Designing a nanobody against a DUF4926 domain-containing protein

The target, a DUF4926 domain-containing protein from Rhodospirillales: MQVVYVYQGGRDQALEGEVLELFPGARTLAATPGMQGMTEVTLEFPGGPVPDAVDRLRAMPRIVDAAPGSLGEGA

The starting nanobody: QVQLQESGGGLVQAGGSLRLSCAASGSTSSIIEMGWYRQAPGKLRELVAAINRYGITLYADSVKGRFTISRDNAKNTVYLQMNSLKAEDTAVYYCNAGVLDDDDYQDYWGQGTQVTVSS

In silico complex, binder last:
Amino acid sequence: MQVVYVYQGGRDQALEGEVLELFPGARTLAATPGMQGMTEVTLEFPGGPVPDAVDRLRAMPRIVDAAPGSLGEGA
Amino acid sequence: QVQLQESGGGLVQAGGSLRLSCAASGSTSSIIEMGWYRQAPGKLRELVAAINRYGITLYADSVKGRFTISRDNAKNTVYLQMNSLKAEDTAVYYCNAGVLDDDDYQDYWGQGTQVTVSS
């Protein structure tokens, strides 16, 4: 399962670490520049689905938004 | 190289609606985001709305609740539905595409389409 989240500003590895602490077993696959000076982070859950991951990410003060990583792209 | 073709601008009365379209062509597989900016006379160009390849959207505070950005991935086209238009929305609206290719980030811009809101 993959989830993408975005936060304002350039890459902030401390914030990304806080995210990983909230989601044990998750790992960061990529962090790339996004729109309007934000950073897009792809988060993977190798242990299977975490149904509330997007909602929990959206609830974090520094997280602007989150979405499923593969659902809106591809075929 | 990405080319952007805007359409849908025009004159509309306050309270009315318009729908802008922007179709991307050329090397579109590297587009990671598309959006709309606007520039009124004597003002700096400002973001209106943007949508990334994952469907995450961003809106200027001044248009939240009135404007909706959407994307048709099959057509590489973004739309801006503008409802409850106000005189302050009068501007040239520019389509933008952000492209990431070999770690190089580049912006591409359309020619702009005029939106005029009359009372």

The site comprised the target's strand residues V4, V6, A31 to M35, M38, E40 and D65 to P68, with loop residues Q36, G69 and L71. The nanobody, numbered sequentially, met it through CDR1, CDR2 and framework residues Y37 and L47. All structures and binding effects here were computed, not measured. Each step altered the best design so far, the incumbent.

Step 1. The computed call for R53H/L58E was that binding fell sharply. In CDR2, R53 had grazed target E40 and L58 had packed against target Q36. The variant had no reliable pose. A charge replacing leucine's nonpolar surface may have been costly, though neither change was tested alone.

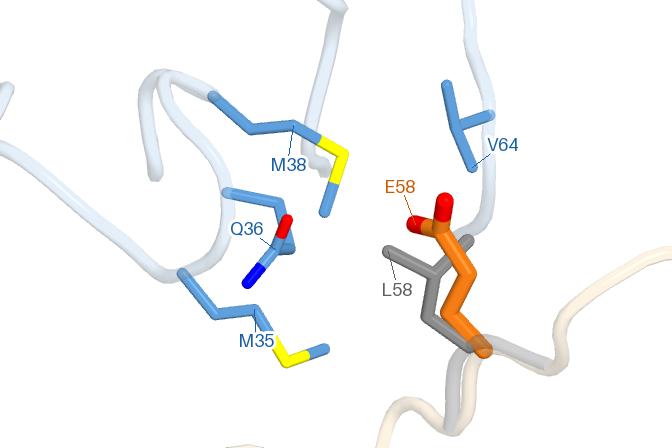
L58E overlaid on the earlier pose, with the old side chain gray, the new one orange and target M35, Q36, M38 and V64 blue. In every panel, a dashed line is a polar contact in that particular model; the text follows the consensus of the predictions, so the two can differ.

Step 2. R53N/T57H seemed binding-neutral in the prediction. N53 gave up arginine's faint contact with target E40, while H57, also in CDR2, brushed target M35 as threonine had, but no longer target D65. Such marginal contacts apparently mattered little at this stage. The incumbent stayed.

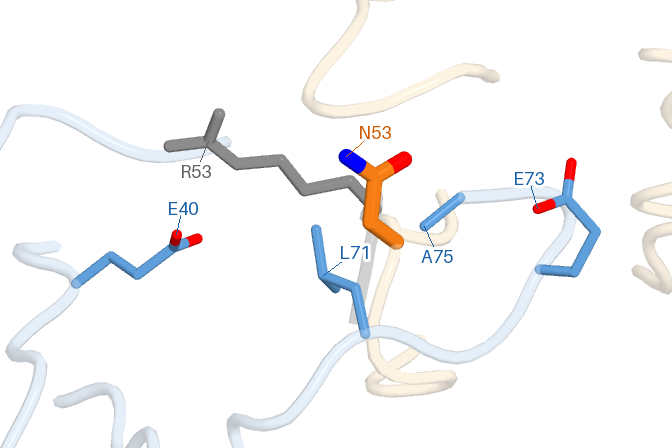
R53N with target E40, L71, E73 and A75.

Step 3. The binder was altered by I51G/L58G, and its predicted grip loosened greatly. I51 had only skimmed target M35, whereas L58 had rested on target Q36. No dependable pose remained. Two glycines probably both removed packing surface and made CDR2 too flexible.

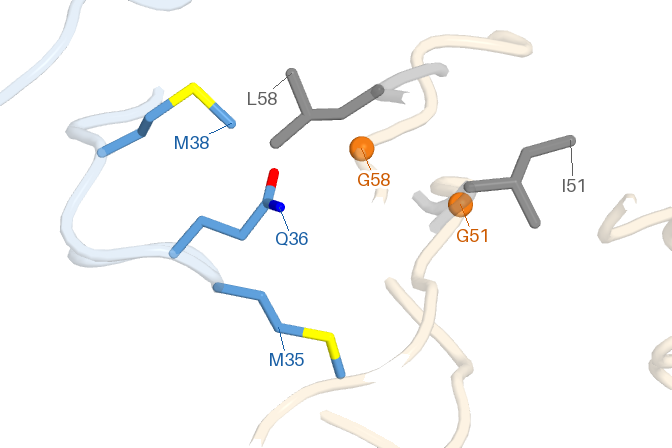
L58G and I51G with target M35, Q36 and M38.

Step 4. All told, the N52S/D104G variant was predicted to bind more weakly, and its placement was uncertain. N52 in CDR2 had packed on target M35 and hydrogen-bonded to target E40, while D104 in CDR3 had no lasting contact. Serine may have been too short to fill asparagine's place, although glycine could also have unsettled CDR3.

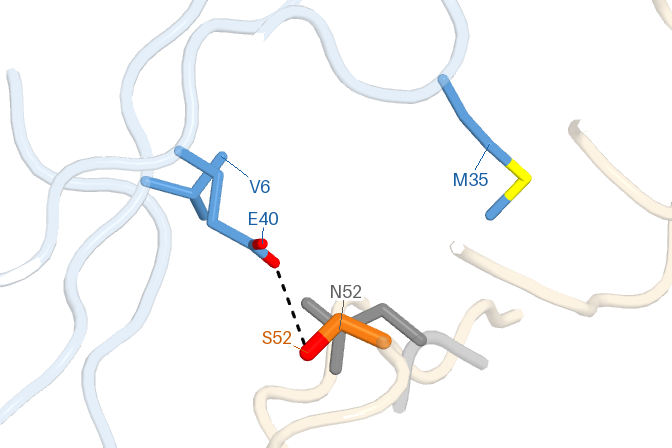
N52S with target V6, M35 and E40.

Step 5. The E33R variant's modelled grip was far looser than before. E33 in CDR1 had packed against target M35 and hydrogen-bonded to its backbone, despite lying near the like-charged target E40. Reversing the charge might have looked attractive, but left no credible pose. Arginine is bulkier, and its side chain cannot accept a backbone hydrogen bond as a carboxylate can, which may explain the loss.

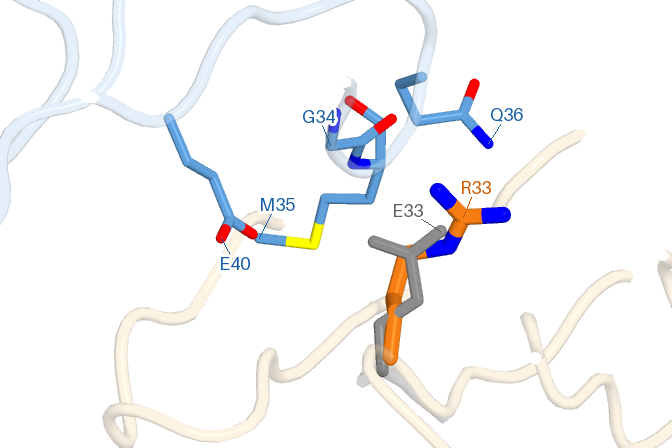
E33R overlaid on the earlier pose, with target G34, M35, Q36 and E40.

Step 6. For Y54M, the prediction was binding down by a wide margin. Y54 in CDR2 had lain against target V4 and G69, and with methionine the complex could not be placed reliably. A flat, rigid ring presumably suited the exposed backbone at that glycine better than a flexible chain.

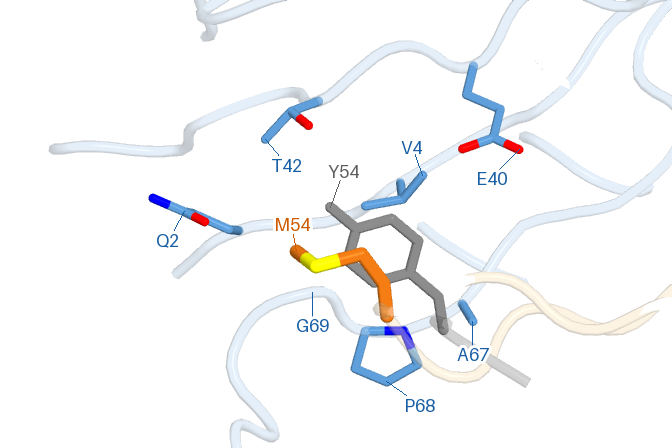
Y54M with target V4, E40, A67, P68 and G69, among others.

Step 7. R53W/Y54W appeared to hurt predicted binding. The light touch of R53 on target E40 and the packing of Y54 on target V4 and G69 gave way to an uncertain pose. Keeping an aromatic at 54 was not enough here, perhaps because adjacent tryptophans crowded the loop.

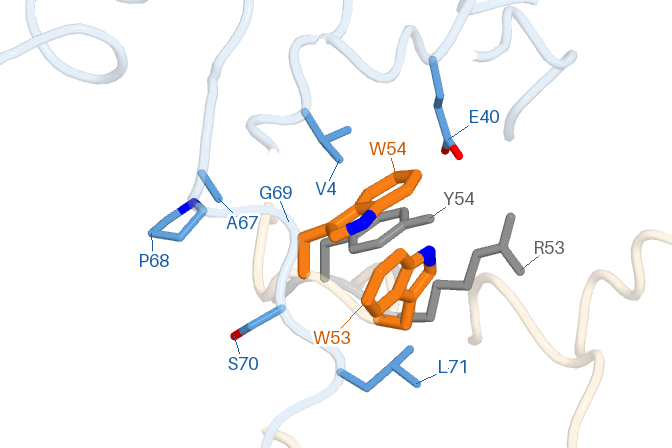
Y54W and R53W with target V4, E40, A67 to S70 and L71.

Step 8. The changes I32H/I51V loosened the computed grip and left no trustworthy pose. I32 in CDR1 had only brushed target P33, and I51 had done the same to target M35. These slight contacts did not explain the result.

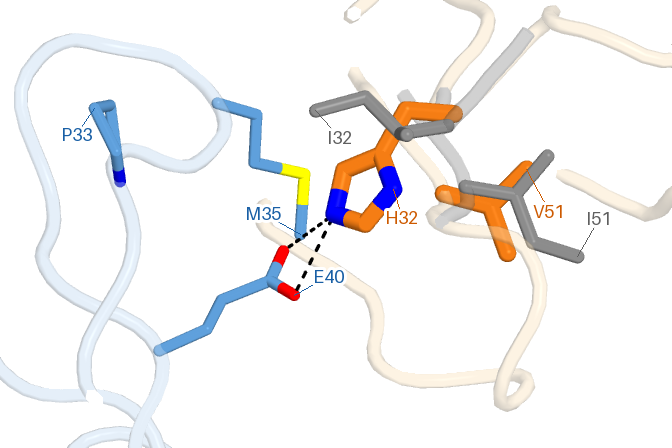
I32H and I51V with target P33, M35 and E40.

Step 9. The I56M/D103L variant bound more strongly in the model and became the incumbent. I56 in CDR2 had packed on target V6, M35 and D65 to A67. M56 kept these except M35 and reached target V4, plausibly because its longer, unbranched chain could stretch across the strands. In CDR3, L103 grazed target T32 and P33, where aspartate had made no steady contact. Either change could have supplied the gain, which came despite binder N52 losing its hydrogen bond to target E40.

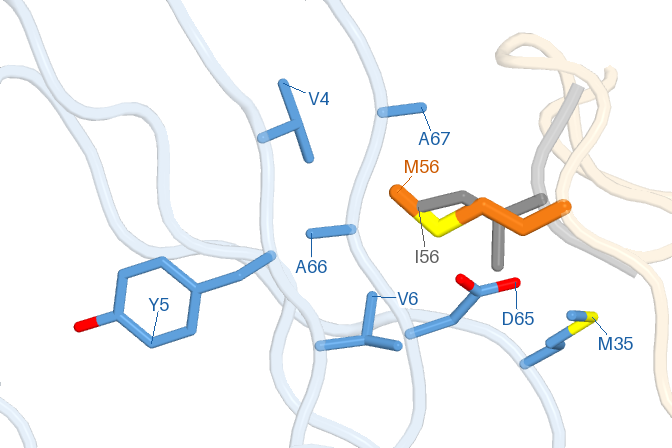
I56M with target V4, Y5, V6, M35, D65, A66 and A67.

Step 10. With A50S/L58I, the predicted grip was tighter than before, and both changes were carried forward. L58 had by then been packing on target Q36 and M38, whereas I58 lay against target M35 and M38, two methionines well suited to a nonpolar partner. S50 in CDR2 kept alanine's light touch on target M35 and added one on Q36. Binder I32 also settled against target G34. The credit could not be divided.

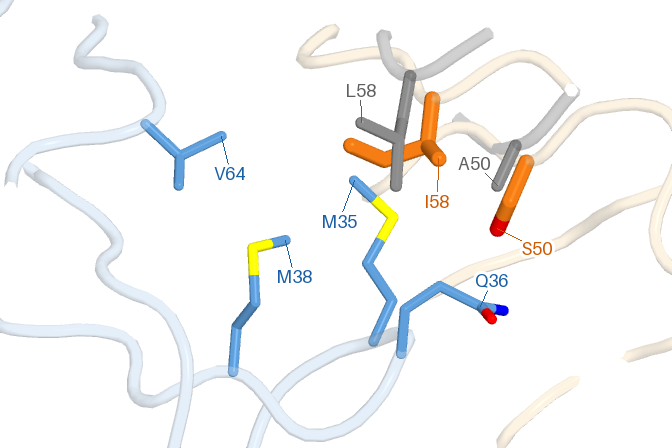
L58I and A50S with target M35, Q36, M38 and V64.

Step 11. The computed verdict on R53K/M56I was a steep drop in binding, with no reliable pose. In the new incumbent, R53 formed a salt bridge with target E40. Lysine kept the charge but lacked arginine's reach and forked tip, and isoleucine may have surrendered the contact of M56 with target V4. Since the starting design had docked with I56, that reversion alone was not an obvious explanation.

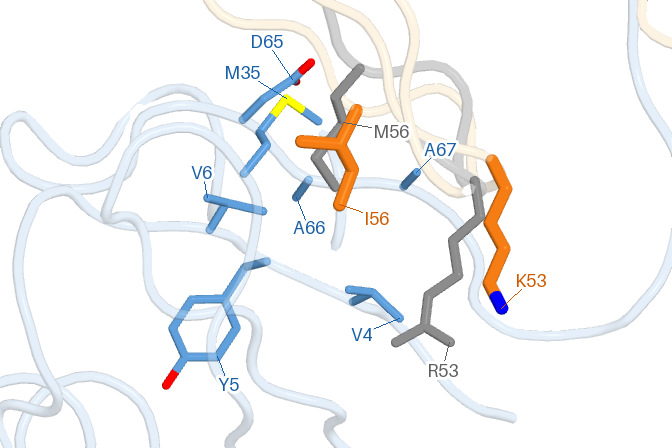
M56I and R53K with target V4, Y5, V6, M35 and D65 to A67.

Step 12. S50R seemed, by prediction, to hurt binding badly. Serine had sat lightly against target M35 and Q36, and arginine yielded no convincing pose. Both alanine and serine had fitted here, suggesting a space too tight for a long, charged side chain.

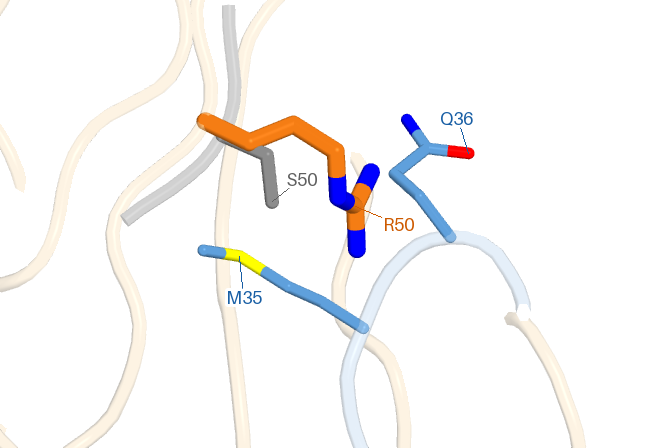
S50R with target M35 and Q36.

Step 13. The binder was altered by I51M/L103F, and its modelled grip stayed about as it was. M51 skimmed target M35 just as isoleucine had, while F103 lost leucine's faint contact with target T32 and P33. Both positions seemed peripheral enough to accept another large nonpolar residue. Neither change was kept.

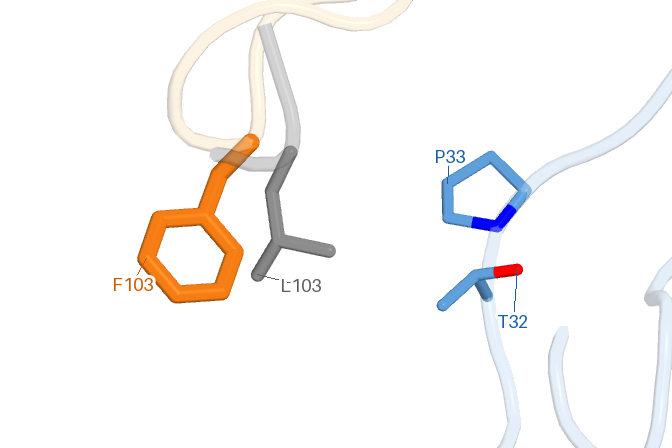
L103F with target T32 and P33.

Step 14. The N52I variant was expected to bind far more weakly, and its pose was unresolved. N52 had still packed on target M35 without its earlier hydrogen bond. Greater hydrophobicity did not help, so asparagine's shape, or polar support for the CDR2 turn, probably mattered.

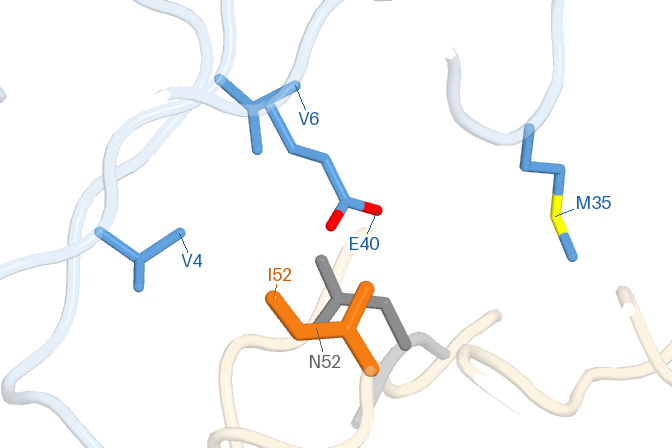
N52I with target V4, V6, M35 and E40.

Step 15. The Y54H/M56W variant's predicted grip was much looser. Y54 had covered target V4, E40 and G69, and M56 had spanned target V4, V6 and D65 to A67. No firm pose survived. Histidine offered a smaller ring and tryptophan a rigid bulk, and either might have spoiled the fit.

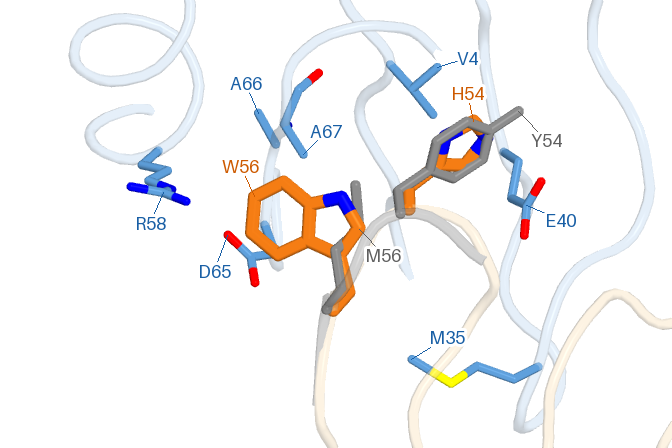
M56W and Y54H overlaid on the earlier pose, with target V4, M35, E40, R58 and D65 to A67.

Step 16. The computed call for E33D was that binding rose sharply, making this the incumbent. E33 had by then retained only its packing on target M35. D33 kept that and restored the hydrogen bond to the M35 backbone. In CDR3, L100 now packed on target T32 and Y105 on target P33, although binder I32 left target G34. The shorter side chain likely placed its carboxylate better and let CDR3 close in.

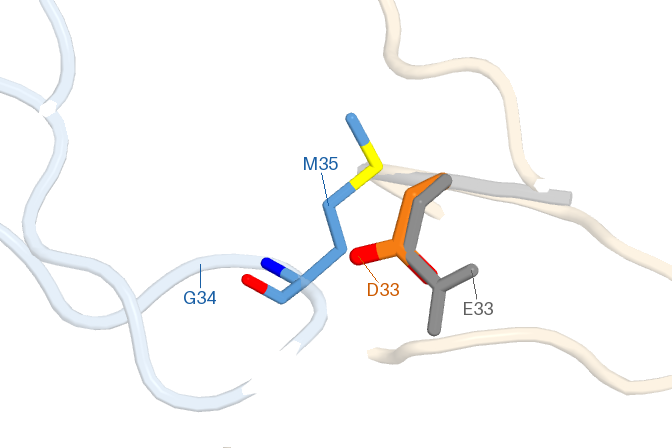
E33D with target G34 and M35.

Step 17. R53G/Y105F looked very harmful to predicted binding. G53 lost the salt bridge to target E40, and F105 lost tyrosine's packing on target P33 and G34. Binder D33 also lost its hydrogen bond to the target backbone. New packing of binder I32 on target G34 and binder Y54 on target E40 did not compensate. Both the arginine and the tyrosine hydroxyl may have helped hold the arrangement together.

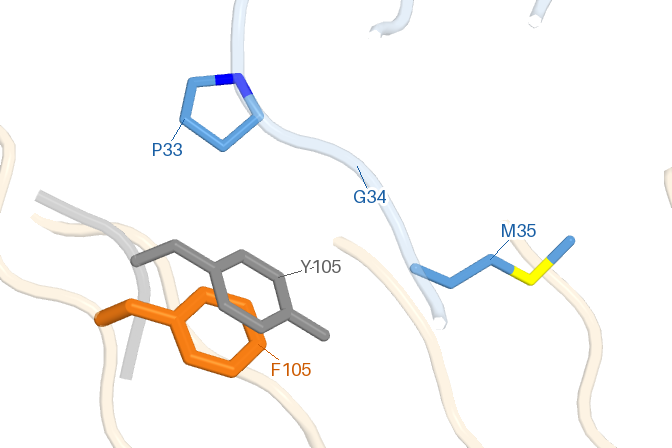
Y105F with target P33, G34 and M35.

Step 18. The changes N52H/I58H greatly loosened the modelled grip. H52 traded packing on target M35 for packing and a hydrogen bond with target E40, while H58 lost isoleucine's contacts with target M35, Q36 and M38. Binder M56 slipped off target V4, and binder L103 off target T32. Gains elsewhere, including a hydrogen bond from binder Y105 to the target M35 backbone, apparently could not repay the lost nonpolar packing.

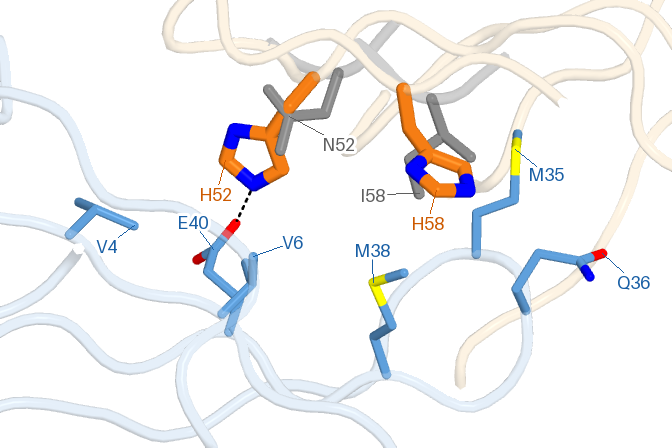
N52H and I58H with target V4, V6, M35, Q36, M38 and E40.

The best design came from step 16. It carried E33D/A50S/I56M/L58I/D103L and was predicted to bind far better than the start, with a confidently modelled interface.

Its sequence: QVQLQESGGGLVQAGGSLRLSCAASGSTSSIIDMGWYRQAPGKLRELVASINRYGMTIYADSVKGRFTISRDNAKNTVYLQMNSLKAEDTAVYYCNAGVLDDLDYQDYWGQGTQVTVSS

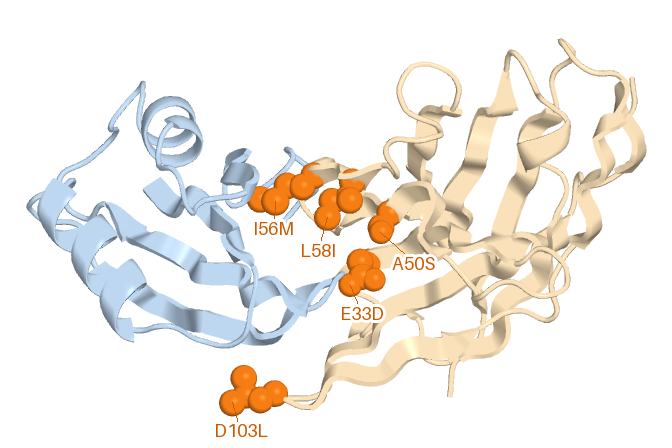
The final complex, with the target pale blue, the binder pale orange and the changed side chains as orange spheres.

The predictions favored a binder built around target M35, with a short acid, D33, bonding to its backbone and N52 and I58 packing against it. Target Q36 took hydrogen bonds from binder Y37 and the small S50, with packing from L47 and I58. Binder Y54 and the flexible M56 together covered target V4, V6, D65 to A67 and G69, while R53 paired with target E40. In CDR3, L100, L103 and Y105 covered target T32 to G34.

The clearest things to avoid, each predicted from a single change, were arginine at binder position 33 or 50, isoleucine at 52 and methionine at 54. Paired changes also argued, less directly, against glycine or polar residues at 58, tryptophan at 56, losing Y105, and replacing R53 once its salt bridge had formed.